The target is a coiled-coil protein from Legionella: MSVINIKPISEIYLRVRGELKLLKIALVKKDLKKIMRHRTTLHSLTTDFEISLKNNEKDLLIHYRIKEASKSLLMLVQSTLHTASHYLSMNLSCL

The starting nanobody, numbered sequentially along its chain, was: QVQLVESGGGLVQPGRSLRLSCAASGYDISSKVAAWYRQAPGKQRELVASIWISGLTIYADSVKGRFTISRDNGKNTVYLQMNSLKPEDTAVYYCNVGGGEYWGQGTQVTVSS

All structures and binding effects here were computed rather than measured, so read them as predictions.

The first design combined S30R/W52Y/L56I in CDR1 and CDR2. The starting nanobody had no reliable pose, so the old residues had no assignable contacts. Our model suggested that these mutations did not affect recognition of the target. The pose remained uncertain, and the start stayed the running best.

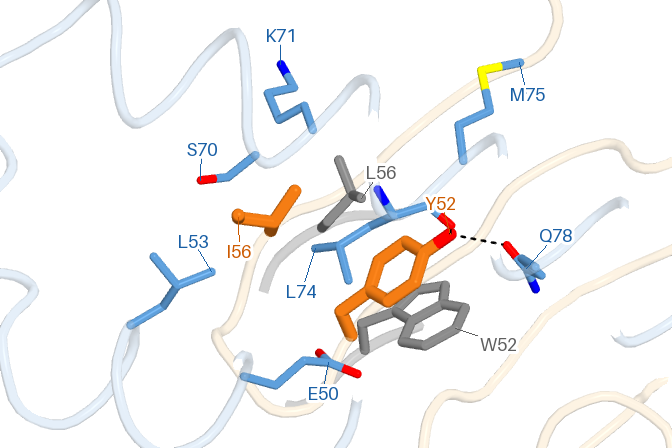
W52Y/L56I near target E50, L53 and L74, with old side chains gray, new ones orange and target residues blue. The close-ups each come from a single predicted structure, whose polar contacts are dashed; the text counts only contacts that most of the models share.

S50D/S54E made two CDR2 serines acidic, again with no known contacts beforehand. With these mutations engineered in, the nanobody was predicted to be a looser partner, and they were dropped. Neither version docked convincingly, so contacts could not explain the loss.

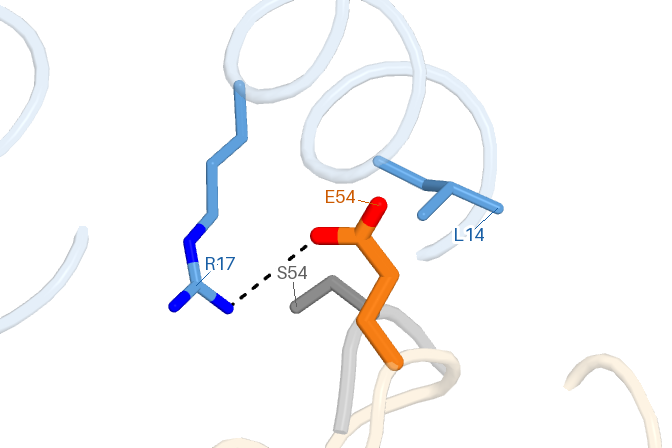
S54E near target L14 and R17, with the old binder laid onto the new pose.

G99E put an acidic side chain on a CDR3 glycine with no established contacts. The change was predicted to help binding greatly and became the running best. A defined pose emerged, in which E99 formed a salt bridge with target R39, hydrogen-bonded to target H43 and S85, and rested against that histidine. It probably supplied an anchor that glycine could not.

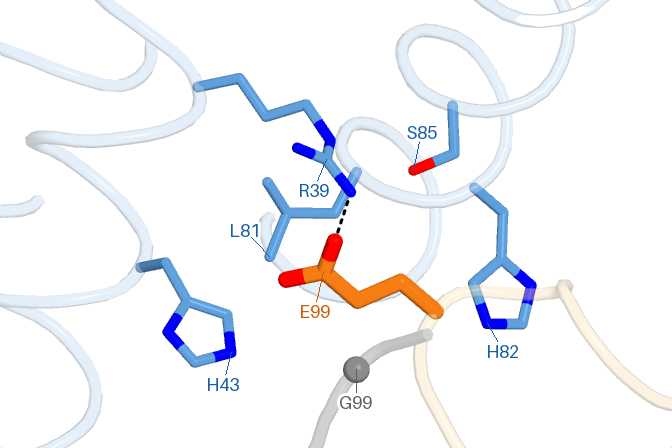
G99E with target R39, H43 and S85.

L56W/T57D/I58M altered a stretch of CDR2. L56 had touched target E50 and L53, T57 had grazed target K71, and I58 had lain against target K71, L74 and M75. Our model suggested that the set hindered recognition, and it was discarded. W56 reached toward target L60 and K67, but the pose shifted, breaking the salt bridge from binder K64 to target E68 and the hydrogen bond from binder N96 to target H82. Accommodating the bulky tryptophan may have contributed.

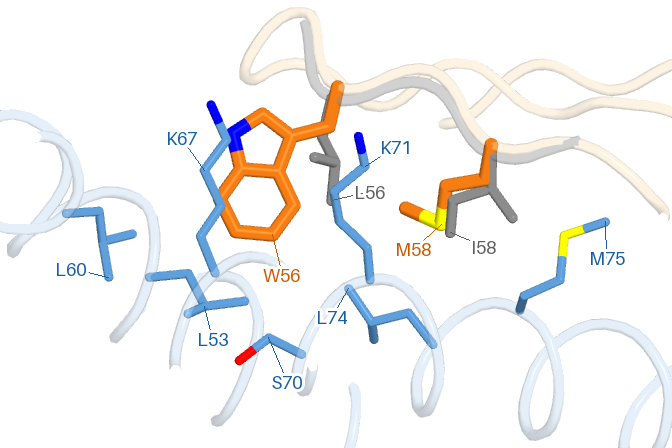
L56W/I58M near target L60, K67, K71 and M75, with the old binder laid onto the new pose.

G55D/I58N/E99Y spanned CDR2 and CDR3. G55 had brushed target K54, I58 had met target K71, L74 and M75, and E99 had engaged target R39, H43 and S85. The resulting nanobody was predicted to be an essentially unchanged partner and was not kept. In a shifted pose, D55 paired with target K54, N58 retained only target M75, and Y99 lay against target residues including H43, Q78 and L81. Gains and losses may have cancelled.

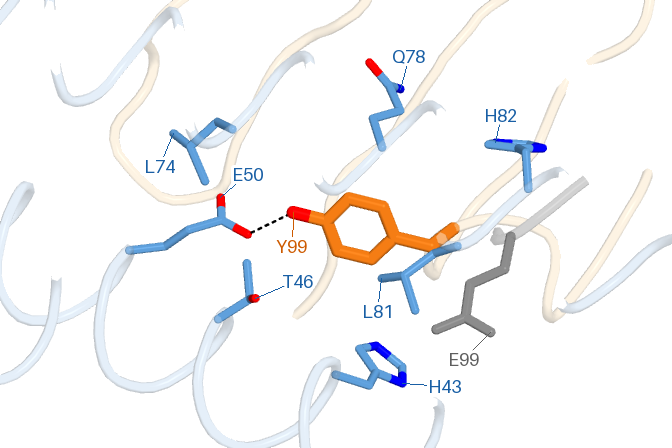
E99Y with target H43, E50, Q78 and L81.

W52F/L56Y changed two CDR2 residues: W52 had contacted target T46, E50, L74 and Q78, and L56 target E50 and L53. The pair was predicted to help binding and joined the running best. F52 kept all of the tryptophan's partners except T46, while Y56 spread across target L53, K54, E57 and L74. Broader coverage of the helices may explain the gain, though neither mutation was tested alone.

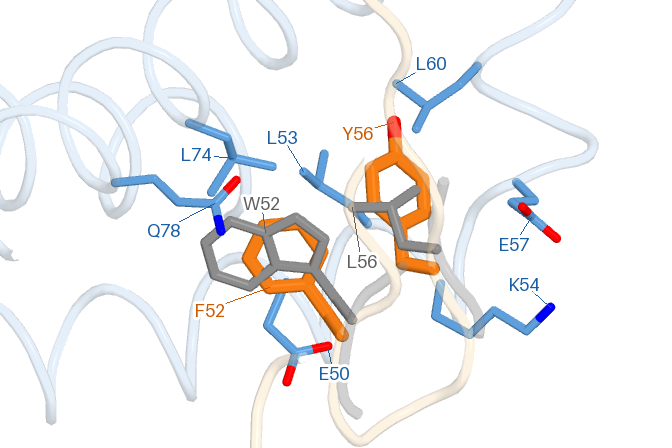
W52F/L56Y with target E50, L53, K54, E57 and L74.

V33L enlarged a CDR1 residue that had only skimmed target Q78. Our model suggested that it severely hindered recognition, so valine stayed. No dependable pose remained, perhaps because the longer leucine did not fit so close to the target.

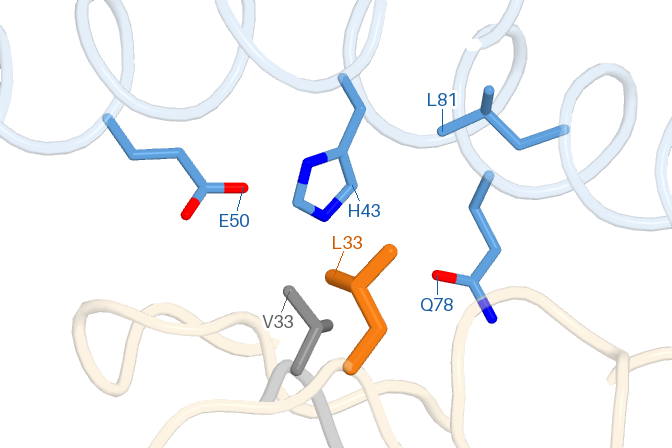
V33L near target H43, E50 and Q78.

A35T/G55E/E99H involved all three CDRs. A35 and G55 had lightly touched target Q78 and K54, respectively, while E99 now hydrogen-bonded to target H43 and leaned on target L81. Engineering these in gave a looser predicted partner, which was set aside. T35 gained a hydrogen bond to target Q78 and H99 sat against target H43 and L81, but binder Y37, N96 and G100 all lost contacts with target H82, a plausible source of the decline.

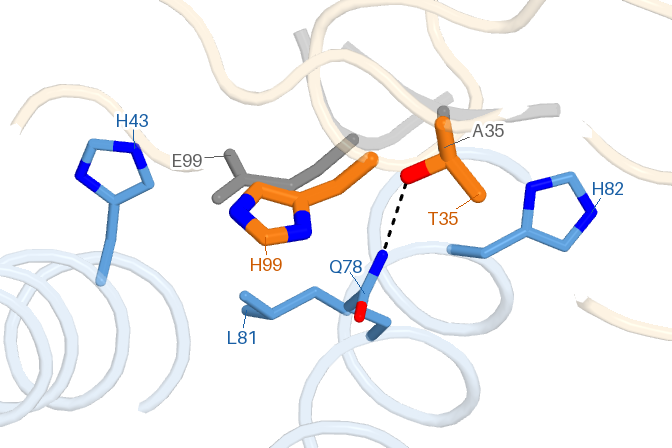
A35T/E99H with target H43, Q78, L81 and H82.

F52N/N96Q/G100P replaced the CDR2 ring lying against target E50, L74 and Q78, along with two CDR3 residues hydrogen-bonded to target H82. The change was predicted to hurt binding badly and was rejected. The nanobody no longer had a clear placement. Asparagine offers little nonpolar surface and proline cannot donate a backbone hydrogen bond, but the individual effects were not separable.

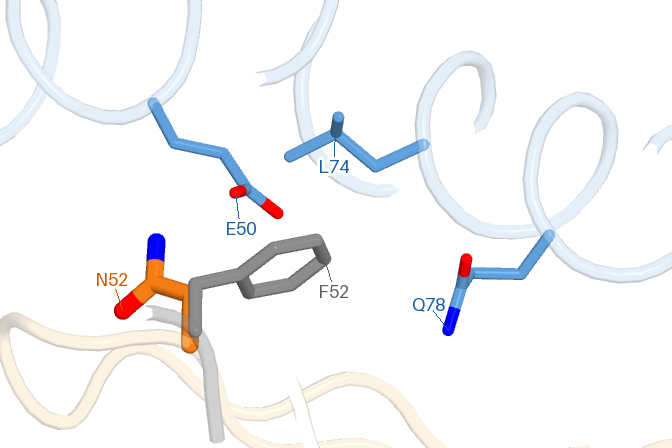
F52N near target E50, L74 and Q78.

In A34S/E99Y/E101R, only E99 had made steady contacts, with target H43 and L81; A34 in CDR1 and E101 in CDR3 had none. Our model suggested that the combination enhanced recognition, and it became the running best. Y99 settled against target H43, Q78 and L81, while S34 and R101 made no lasting contact. Aromatic packing was a plausible cause, although the other mutations could have acted indirectly.

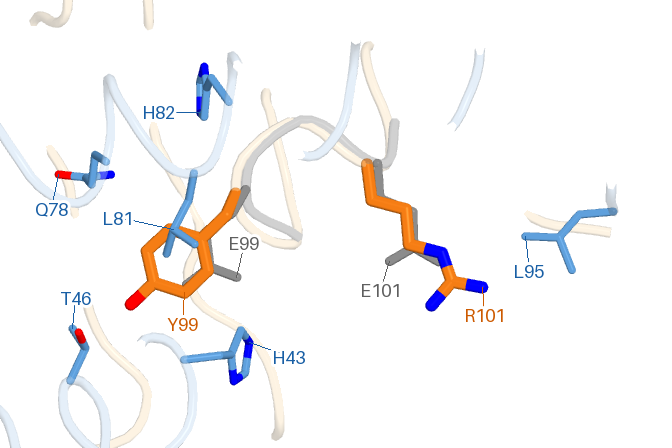
E99Y/E101R with target H43, Q78, L81 and H82.

T57A trimmed a CDR2 residue with no consistent target contact. With alanine there, the nanobody was expected to be much the same partner, and threonine was retained. A57 did not engage the target either, suggesting that this side chain mattered little.

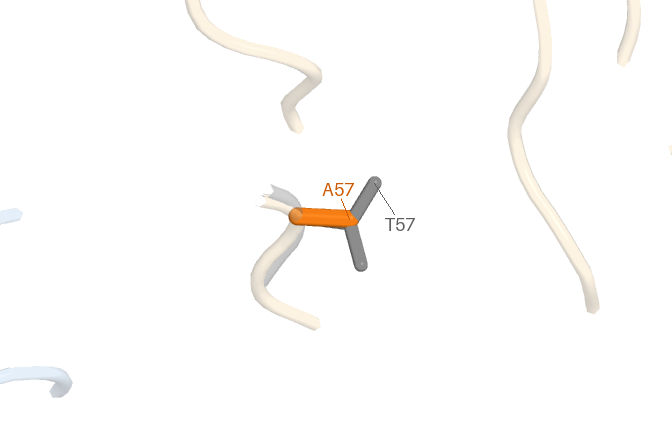
T57A, with no target residue close enough to be drawn.

S30R, this time alone, added a positive charge at a CDR1 position without steady target contact. The change was predicted to be neutral for binding and was not carried forward. The arginine found no stable partner, which probably explains the indifference.

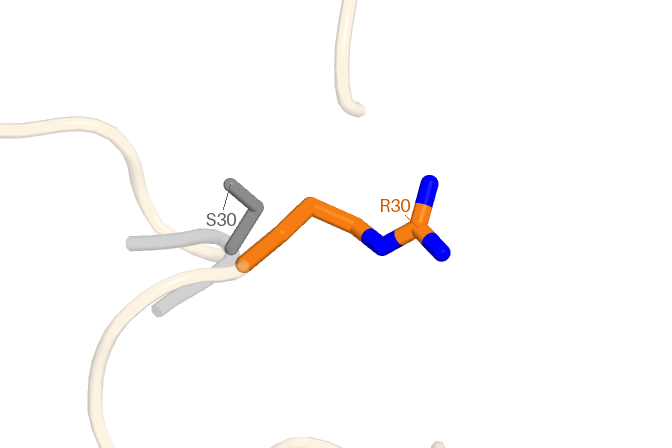
S30R, with no target residue near enough to show.

F52L exchanged the CDR2 ring touching target E50 and L74 for an aliphatic side chain. Our model suggested that this strongly hindered recognition, and phenylalanine stayed. The pose became unreliable. Since both tryptophan and phenylalanine had supported docking, the site appeared to need a broad, flat ring beyond simple hydrophobicity.

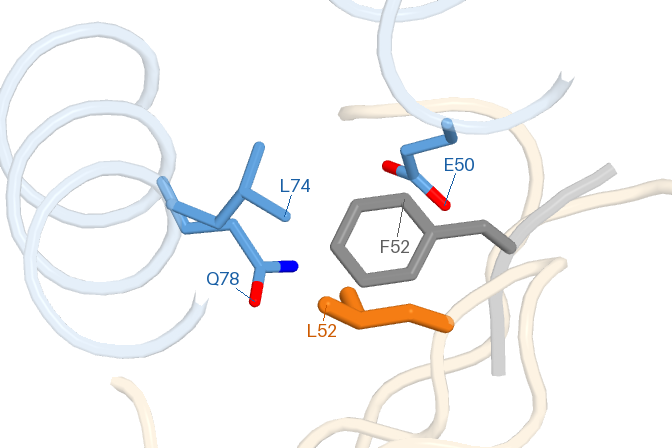
F52L near target E50, L74 and Q78.

Y56R/I58K placed two positive charges in CDR2, where Y56 had covered target L53, K54 and L74, and I58 target K71 and L74. The nanobody carrying them was predicted to be a far looser partner and was abandoned. It had no convincing pose, possibly because the charges were unwelcome beside the target's lysines and leucines.

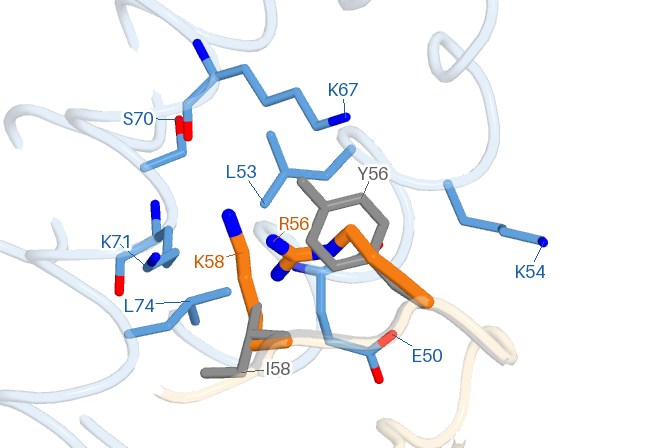
Y56R/I58K laid onto the earlier design's pose, near target L53, K54, K71 and L74.

I58K alone replaced the isoleucine resting on target K71 and L74. The change was predicted to hurt binding greatly, so I58 remained. The pose moved, K58 touched only target M75, and binder S54 lost its backbone partner at target E50 and its contact with target I51. Neutral asparagine had been tolerated in an earlier combination, so repulsion from target K71 seemed a likelier cause than polarity alone.

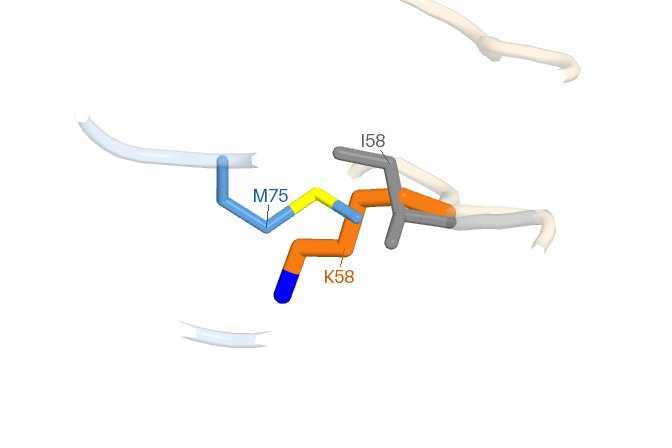
I58K beside target M75, with the old binder laid onto the new pose.

Y99G restored the original CDR3 glycine in place of the ring contacting target H43, Q78 and L81. Our model suggested that it sharply hindered recognition, and tyrosine was kept. The defined pose vanished even with the other accepted mutations present, supporting the idea that a side chain here anchored the complex.

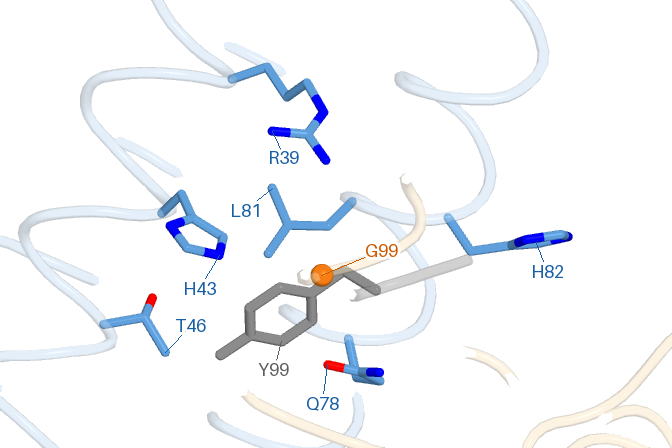
Y99G near target H43, Q78 and L81.

N96T shortened a CDR3 residue hydrogen-bonded to target H82. With threonine engineered in, the nanobody was predicted to be a roughly unchanged partner, and the running best stood. T96 only grazed the histidine, so that single hydrogen bond appeared dispensable.

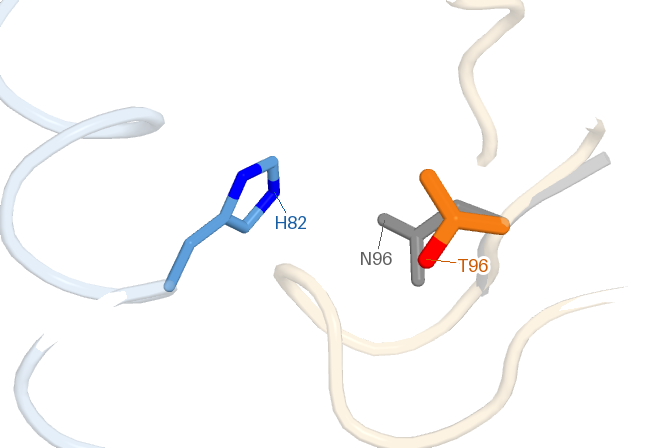
N96T beside target H82.

The best design overall carried A34S/W52F/L56Y/G99Y/E101R and was predicted to bind far better than the start, with a confidently modeled interface: QVQLVESGGGLVQPGRSLRLSCAASGYDISSKVSAWYRQAPGKQRELVASIFISGYTIYADSVKGRFTISRDNGKNTVYLQMNSLKPEDTAVYYCNVGYGRYWGQGTQVTVSS

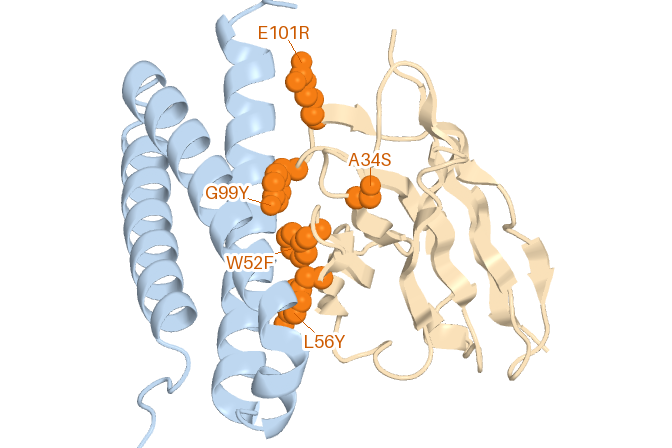
The final complex, with the target pale blue, the binder pale orange and side chains that differ from the start as orange spheres.

The predictions favored a binder that laid aromatic side chains on the target's helices from both CDR2 and CDR3. Binder position 99 needed a substantial side chain reaching target H43 and L81: glutamate served, and tyrosine featured in the best design. Position 52 favored an aromatic ring against target E50 and L74. Tyrosine at 56 and isoleucine at 58 suited the patch formed by target L53, K54, K71 and L74.

Around that core, the favored interface had binder Y37, N96, G100 and W103 gathered at target H82, and binder L47 against target M75. Binder S50 and S54 hydrogen-bonded to target Q78 and E50, respectively, and framework D61 and K64 formed salt bridges with target K71 and E68. Binder positions 30, 57 and 96 tolerated the single mutations tried. The predictions argued against glycine at 99, leucine at 33 or 52, lysine at 58, and combinations that stripped several contacts from target H82.